User: The target is a CoA-binding domain-containing protein: MTFINPSNEEIYSILEKAKRIAVVGLSNKPERTSYHVSQVMQSAGYEIIPVNPVLAGQKILGETVYATLQEVPGQIDIVDIFRRSEFLLDIAKEFNKIDADVFWAQLGIEDEETATYLKEHGHQVIMNRCIKIEYGKMNEVK

The starting antibody Fv is: VH: QVQLQESGPGLVKPSETLSLTCTVSGFSISKYAWHWVRQAPGKGLEWLGVIYQDGSTLYNTPFTSRLTISVDTSKNQFSLKLSSVTAADTAVYYCARAEFDYLDHWGQGTLVTVSS VL: EIVLTQSPDFQSVTPKEKVTITCRASQSVVSDLHWYQQKPDQSPKLLIKHASTLHSGIPSRFSGSGSGTDFTLTINSLEAEDAATYYCQQTFQPPGTFGQGTKLEIK

Structure prediction before any mutation:
């Protein structure tokens, strides 16, 4: 079975409705893609919630870093993932335990087993797509 | 080594279609986004458009009705077609690679002249 | 469309001196601003990505700074080989536009 992303219209609807984005693997180094992409999304008005066990307790983009997704208070609209594909299934199992709407693996990150797991548990999944690029595309369509 | 090479006719008649191909060697075309940029003689760089890993495209506004960018993964190539050309379309055309936004690899460029 | 305006358009420069080129965006591009070098009859080459990150293989005399609308490319000790045209590009919002270019010539 081959995973297929939602349509572009569905992805844009997700971005239009979302407010709170938990970012797994967000780096504290400004030169890293995870930092840059998250900074752009923050400037666009999204609340960025960093999740990184190594950096827990620090601040990234002015936001307190949580060690785990379970520690993030409240409902999460998008879980945005900057971890290598080999970690996706473990992260998906954590995702399944929290109140979160969309599992979003960044560009170059995808796993068929993870997608199957999440769909079997009724979750919405995006893989191999950059959230910054999709945000830019959405604004061109409007 | 990663190499991008533009190819196609160097001379195109007005009102016809300019057609170029960029051949990619050194890695799979499906892993990146692919851009076309042009430069009229003595002028600056002009972004034309991009094709993303998922096959979706974005074109610069003046070109939306005339420009098509496509990918042939079996040949590791992507292409540009620009219809209804005029002398204003005379330029060096570059293909370029992006992982997501900045252009880290460029072809050598090919001059296309639009003339009767 | 986001317009990028570079300054100056042209500059005659002396080797070993510090050179500064600016790029001003018509609206904030956050840090989605990149710098390219184009030598005569050559393709553009990426120098600086995301405002301040030096691309792999680029000499450390090149640096970038700025955010929002005002960006600067600096060449700390100019070499003769740095005679070229320099372009800024924003990728914050499609279309990914370029500045008009800044040509540096050696005195």
């Amino acid at each position: 079975m081959t995973f297929i992303n939602p349509s572009n219209e569905e992805i844009y609807s997700i971005l239009e409705k979302a407010k709170r984005i938990a970012v797994v693997g967000l780096s504290n180094k400004p030169e890293r893609t995870s930092y840059h992409v998250s900074q752009v999304m923050q400037s666009a008005g999204y609340e960025i919630i960093p999740v990184n066990p190594v950096l827990a307790g620090q601040k990234i983009l002015g936001e307190t870093v949580y060690a785990t997704l379970q520690e993030v208070p409240g409902q999460i609209d998008i879980v945005d993932i900057f971890r290598r594909s080999e970690f996706l299934l473990d992260i998906a199992k954590e995702f399944n335990k929290i109140d979160a709407d969309v599992f979003w693996a960044q560009l170059g990150i995808e796993d068929e087993e993870t997608a199957t797991y999440l769909k079997e548990h009724g979750h919405q999944v995006i893989m191999n797509r950059c959230i910054k690029i999709e945000y830019g595309k959405m604004n061109e369509v409007k | 080594q990663v190499q991008l090479q533009e190819s196609g006719p160097g001379l195109v008649k007005p009102s016809e279609t300019l057609s170029l191909t960029c051949t990619v060697s050194g890695f799979s075309i499906s892993k990146y986004a692919w851009h076309w940029v042009r430069q009229a003689p003595g002028k600056g760089l002009e972004w034309l458009g991009v094709i993303y890993q998922d096959g979706s495209t974005l074109y610069n506004t003046p070109f939306t009705s005339r420009l098509t960018i496509s990918v042939d993964t079996s040949k590791n190539q992507f292409s540009l077609k620009l219809s209804s050309v005029t002398a204003a379309d005379t330029a060096v055309y570059y293909c370029a690679r992006a992982e997501f936004d900045y252009l880290d690899h460029w072809g050598q460029g090919t001059l296309v002249t639009v003339s009767s | 469309e986001i317009v990028l305006t570079q300054s100056p358009d042209f500059q005659s420069v002396t080797p070993k001196e510090k050179v500064t080129i600016t790029c001003r965006a018509s609206q904030s591009v956050v840090s989605d601003l990149h710098w390219y070098q184009q030598k005569p009859d050559q393709s553009p080459k990426l120098l600086i990505k995301h405002a301040s990150t030096l691309h792999s293989g680029i000499p450390s005399r090149f640096s970038g700074s700025g955010s929002g609308t005002d960006f600067t490319l600096t060449i700390n000790s100019l070499e003769a080989e740095d005679a070229a045209t320099y372009y800024c590009q924003q990728t914050f919002q499609p279309p990914g536009t370029f500045g008009q270019g800044t040509k540096l010539e050696i005195k």

Where do they meet?

Expert: The site is mostly helical, including target His36, Gln39, Val40, Lys132, Ile133, Gly136, Lys137 and Glu140, with loops supplying Glu31, Arg129 and Cys130. Antibody residues are marked VH or VL, and unmarked residues belong to the target. Numbering is sequential along each chain, not by an antibody scheme. All structures and effects on binding here are computed predictions, not laboratory measurements.

User: What does VL P94A do?

Expert: VL Pro94, in CDR-L3, rests against Gly136 and Glu140. Alanine is predicted to destabilize the complex greatly, so the start remains the baseline. The variant cannot be placed reliably, though alanine may be too small to cover this patch.

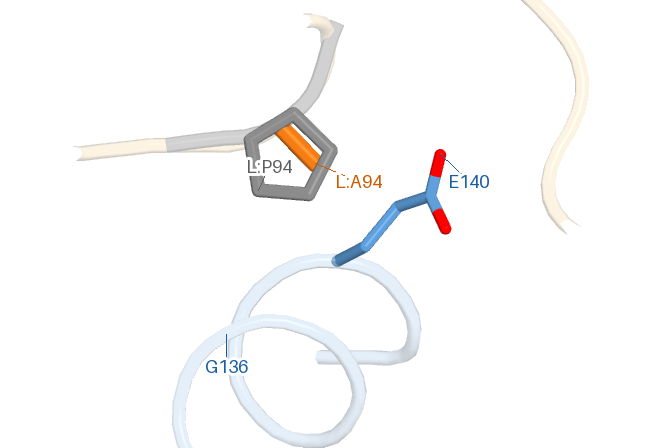
VL P94A beside Gly136 and Glu140, with the old side chain gray, the new one orange and target residues blue. In every panel, a dashed line is a polar contact in that particular model; the text counts only contacts that most of the models share.

User: And VH D54S?

Expert: VH Asp54, in CDR-H2, forms salt bridges with Arg129 and Lys137, while lying near the like-charged Glu134. Predicted binding is much weaker with serine. No dependable pose emerges, but the lost attraction probably outweighs any relief from repulsion.

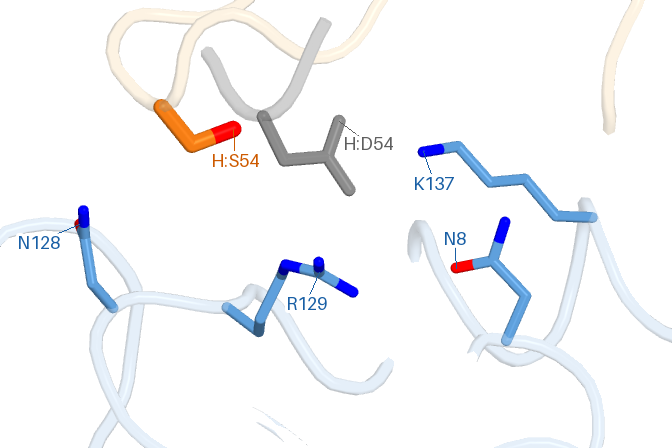
VH D54S with target Asn8, Asn128, Arg129 and Lys137.

User: What about VL P94N?

Expert: This replaces the proline lying against Gly136 and Glu140 with a polar amide. The variant is predicted to bind worse. Its contacts are uncertain; this baseline may depend on the shape or rigidity of the proline ring.

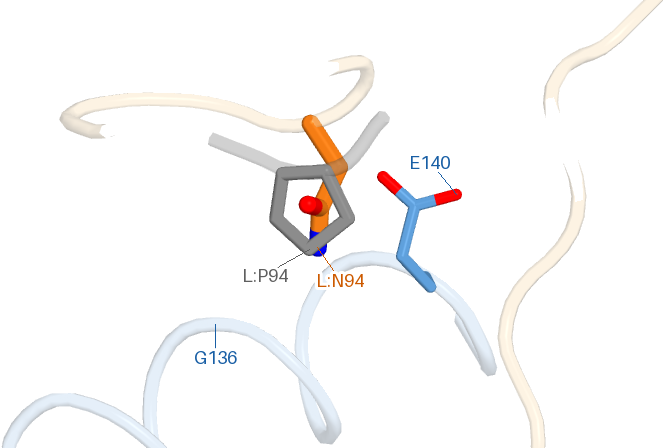
VL P94N near target Gly136 and Glu140.

User: How does VL D32S fare?

Expert: VL Asp32, in CDR-L1, has a hydrogen bond to His36 and a salt bridge with Lys132. The substitution is predicted to stabilize the complex greatly and enters the baseline. Serine hydrogen-bonds to both partners, suggesting that a compact polar group suits this spot better than a larger, charged one.

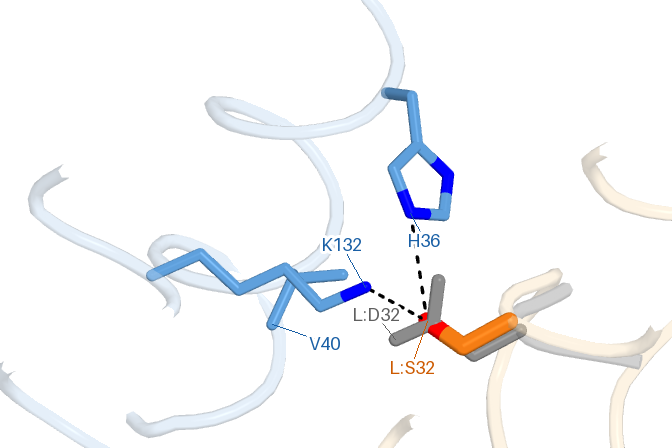
VL D32S among target His36, Val40 and Lys132.

User: What if that position takes VL S32N?

Expert: VL Ser32 bonds to His36 and Lys132. With asparagine, the variant is predicted to bind far worse, so serine stays. There is no trustworthy pose, but asparagine is about as big as aspartate, which fits the idea that space is limited.

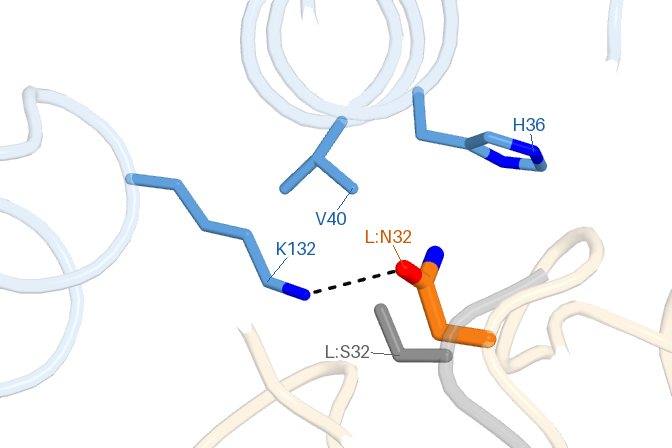
VL S32N with target His36, Val40 and Lys132.

User: What happens with VL T53Y?

Expert: VL Thr53, in CDR-L2, touches Glu31. Tyrosine makes predicted binding much weaker. It reaches Pro30 as well as Glu31, but the VH Asp54 salt bridge to Lys137 disappears, as do the contacts of VH Phe100 with Ile133 and VL Pro94 with Glu140. The bulky ring may shift the whole antibody.

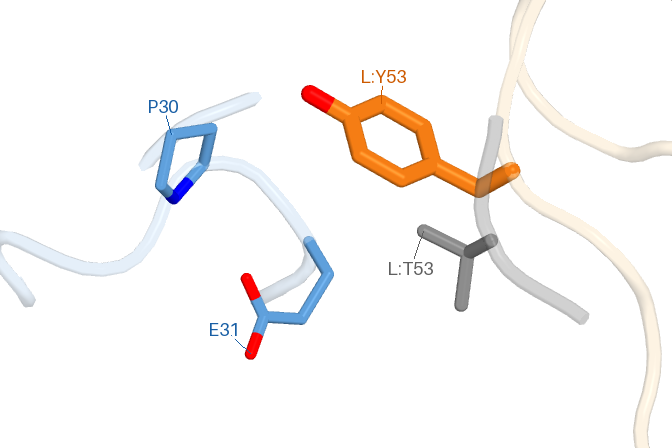
VL T53Y beside target Pro30 and Glu31.

User: And VH L58N?

Expert: In this baseline, VH Leu58 of CDR-H2 leans on Glu140. Predicted binding is essentially unchanged, and leucine is retained. Asparagine hydrogen-bonds to Glu140, and CDR-L3 gains contacts with Gly136 and Lys137, but VH Asp54 and VH Ser56 lose their bonds to Lys137. These changes plausibly cancel.

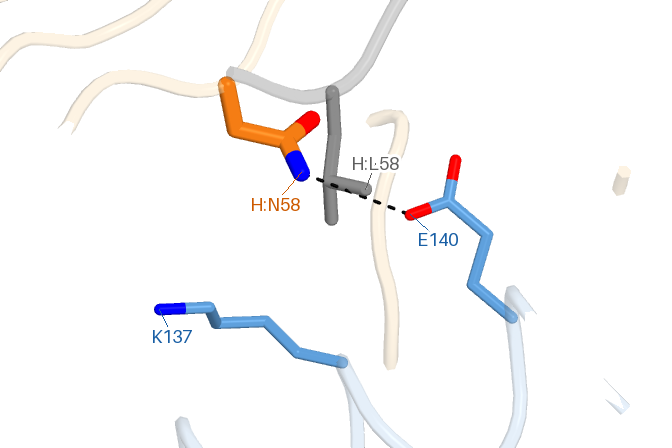
VH L58N near target Lys137 and Glu140.

User: What does VH F100L change?

Expert: VH Phe100, in CDR-H3, contacts Thr33, His36, Val37, Cys130 and Ile133. The leucine variant is predicted to bind better and becomes the baseline. Leucine keeps only Cys130 and Ile133 as partners, so a smaller hydrophobic side chain may fit with less strain despite touching less.

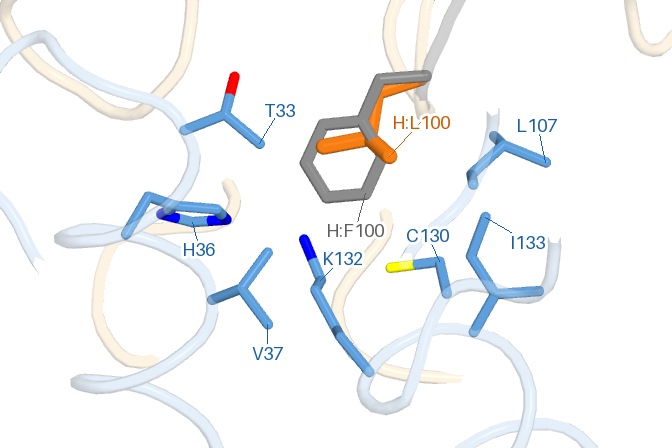
VH F100L amid target residues including Thr33, His36, Val37, Cys130 and Ile133.

User: How about VH L58S?

Expert: VH Leu58 now only grazes Lys137 and Glu140. Predicted binding is stronger with serine, which is carried forward. It hydrogen-bonds to Glu140, and VL Gln93 gains contact with Gly136. Asparagine also bonds to Glu140, but serine does so without costing the bonds to Lys137. That may explain the difference, although the baselines also differ.

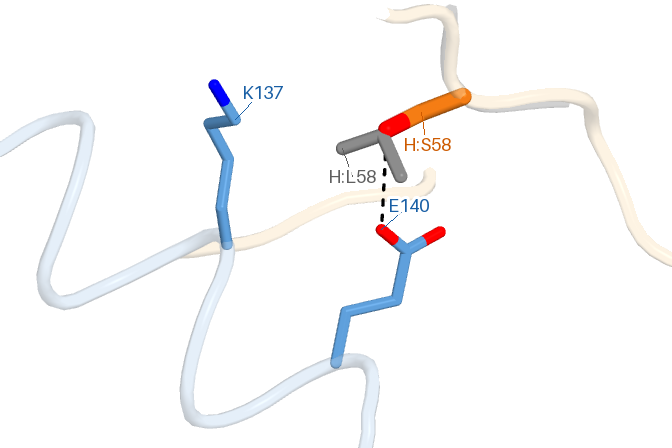
VH L58S beside target Lys137 and Glu140.

User: What is the effect of VL P94L?

Expert: VL Pro94 currently lies against Gly136, Lys137 and Glu140. The variant is predicted to bind about equally well, so the baseline stands. Leucine keeps the Lys137 and Glu140 contacts and adds a backbone-to-backbone hydrogen bond with Val141, while VL Gln93 trades Gly136 for Val141. This looks like an even exchange.

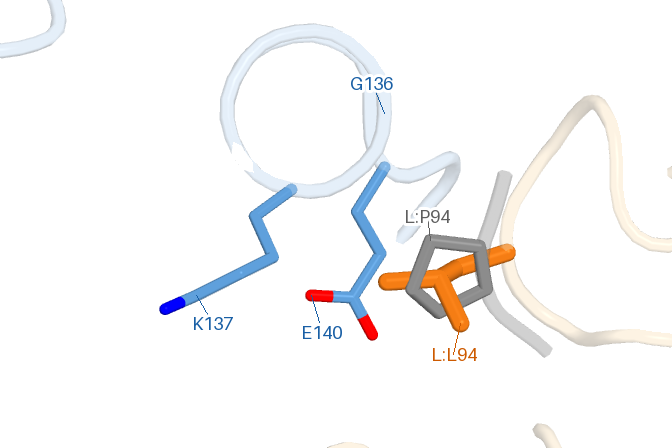
VL P94L with target Gly136, Lys137 and Glu140.

User: And VL S31W?

Expert: VL Ser31, in CDR-L1, hydrogen-bonds to His36 and Gln39. Tryptophan is predicted to destabilize the complex severely. It rests on Gln39 but makes neither bond. VH Asp54 also loses Asn8 and its salt bridge to Lys137, and VH Leu100 leaves Ile133, suggesting that the large ring displaces the interface.

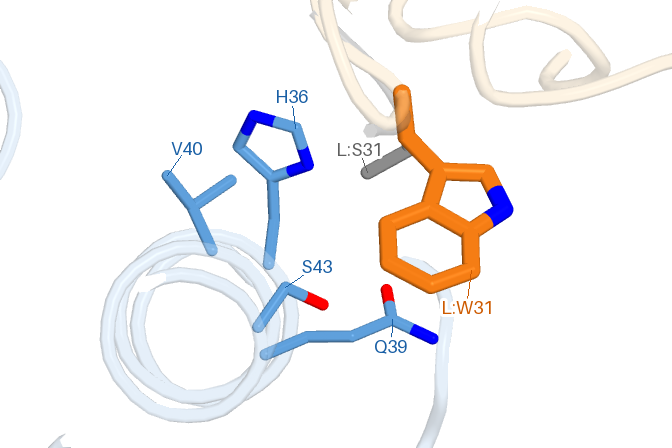
VL S31W near target His36, Gln39, Val40 and Ser43.

User: What about VL T53I?

Expert: VL Thr53 sits against Glu31. Predicted binding hardly moves, and threonine stays. Isoleucine still touches Glu31, although VH Asp54 loses its bond to Asn8 and VH Leu100 its contact with Ile133. Being branched like threonine, it probably fits more easily than tyrosine.

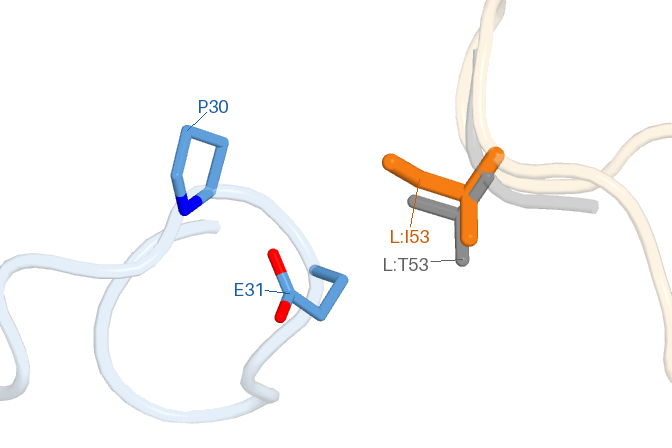
VL T53I beside target Pro30 and Glu31.

User: How does VH D101N compare?

Expert: VH Asp101, in CDR-H3, forms a salt bridge with Lys132. The variant is predicted to bind far worse. Its placement is unresolved, but since asparagine preserves the size and removes the charge, the lost ion pair is the likely cause.

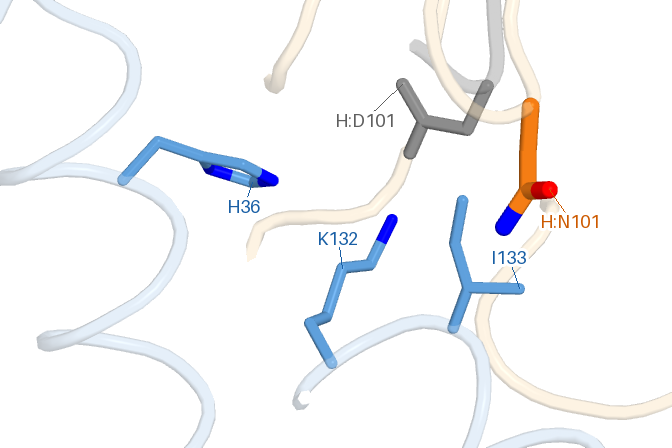
VH D101N laid onto the baseline pose, with target His36, Lys132 and Ile133.

User: What does VL P94N do on the present baseline?

Expert: The proline touches Gly136, Lys137 and Glu140. This time predicted binding is about level, and proline remains. Asparagine lies against Glu140 and hydrogen-bonds to it, while VL Gln93 loses Gly136. The same substitution is unfavorable in the starting design, so the intervening changes may make the interface less reliant on proline.

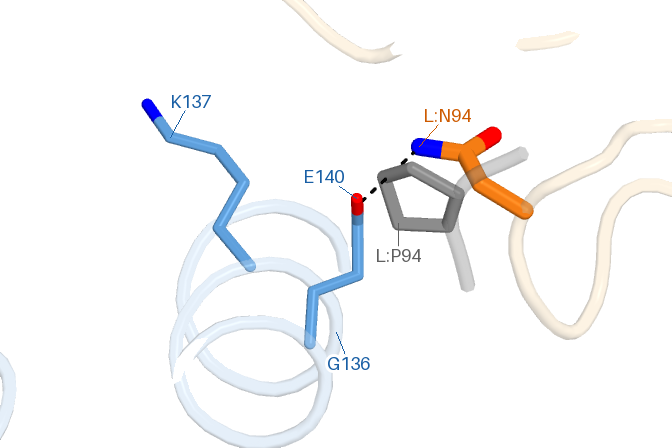
VL P94N among target Gly136, Lys137 and Glu140.

User: And VH D101Q?

Expert: This replaces the aspartate paired with Lys132 by a longer, neutral side chain. Predicted binding is much weaker, so aspartate stays. Glutamine hydrogen-bonds to Lys132 and touches Ile133, but VH Asp54 parts from Asn8, VH Leu100 from Ile133 and VL Gln93 from Gly136. Together, the two amides suggest that a neutral group cannot stand in for the charge.

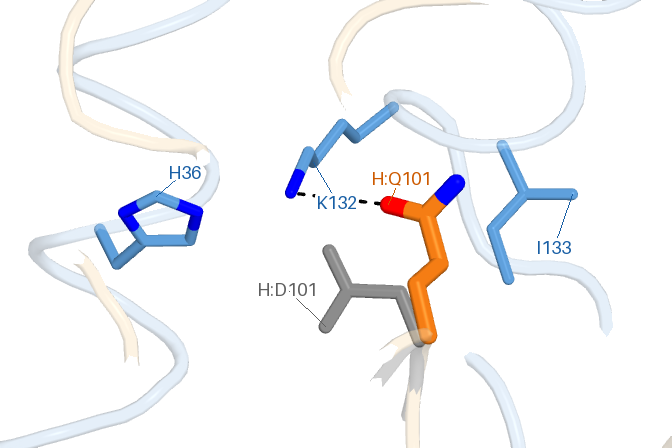
VH D101Q with target His36, Lys132 and Ile133.

User: Which design ranks highest overall?

Expert: The one combining VL D32S, VH F100L and VH L58S. It has a confidently modelled interface and is predicted to bind far better than the start.

Its sequence is: VH: QVQLQESGPGLVKPSETLSLTCTVSGFSISKYAWHWVRQAPGKGLEWLGVIYQDGSTSYNTPFTSRLTISVDTSKNQFSLKLSSVTAADTAVYYCARAELDYLDHWGQGTLVTVSS VL: EIVLTQSPDFQSVTPKEKVTITCRASQSVVSSLHWYQQKPDQSPKLLIKHASTLHSGIPSRFSGSGSGTDFTLTINSLEAEDAATYYCQQTFQPPGTFGQGTKLEIK

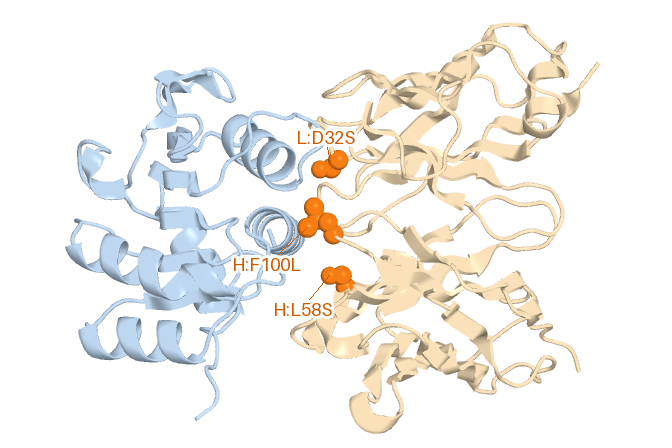
The whole final complex, with the target pale blue, the antibody pale orange and the side chains that differ from the start as orange spheres.

User: What does this target want from a binder?

Expert: The predictions favor aspartate at VH 54, facing Arg129 and Lys137, and at VH 101, facing Lys132. They favor small polar side chains at VL 31 for His36 and Gln39, at VL 32 for Lys132, and at VH 58 for Glu140, with serine the best of those compared at each. At VH 100, leucine against Cys130 and Ile133 is preferred to phenylalanine. VH Tyr52 on Ile133 and Lys137, and VL Phe92 on Val40, add modelled packing, though no variant tests them.

Some positions allow a choice: VL 53 accepts threonine or isoleucine, and in the final design VL 94 accepts leucine or asparagine as well as proline. The predictions argue against bulky aromatics at VL 31 and VL 53, aspartate or asparagine at VL 32, removing the charge at VH 54 or VH 101, and, at least in the starting design, alanine at VL 94.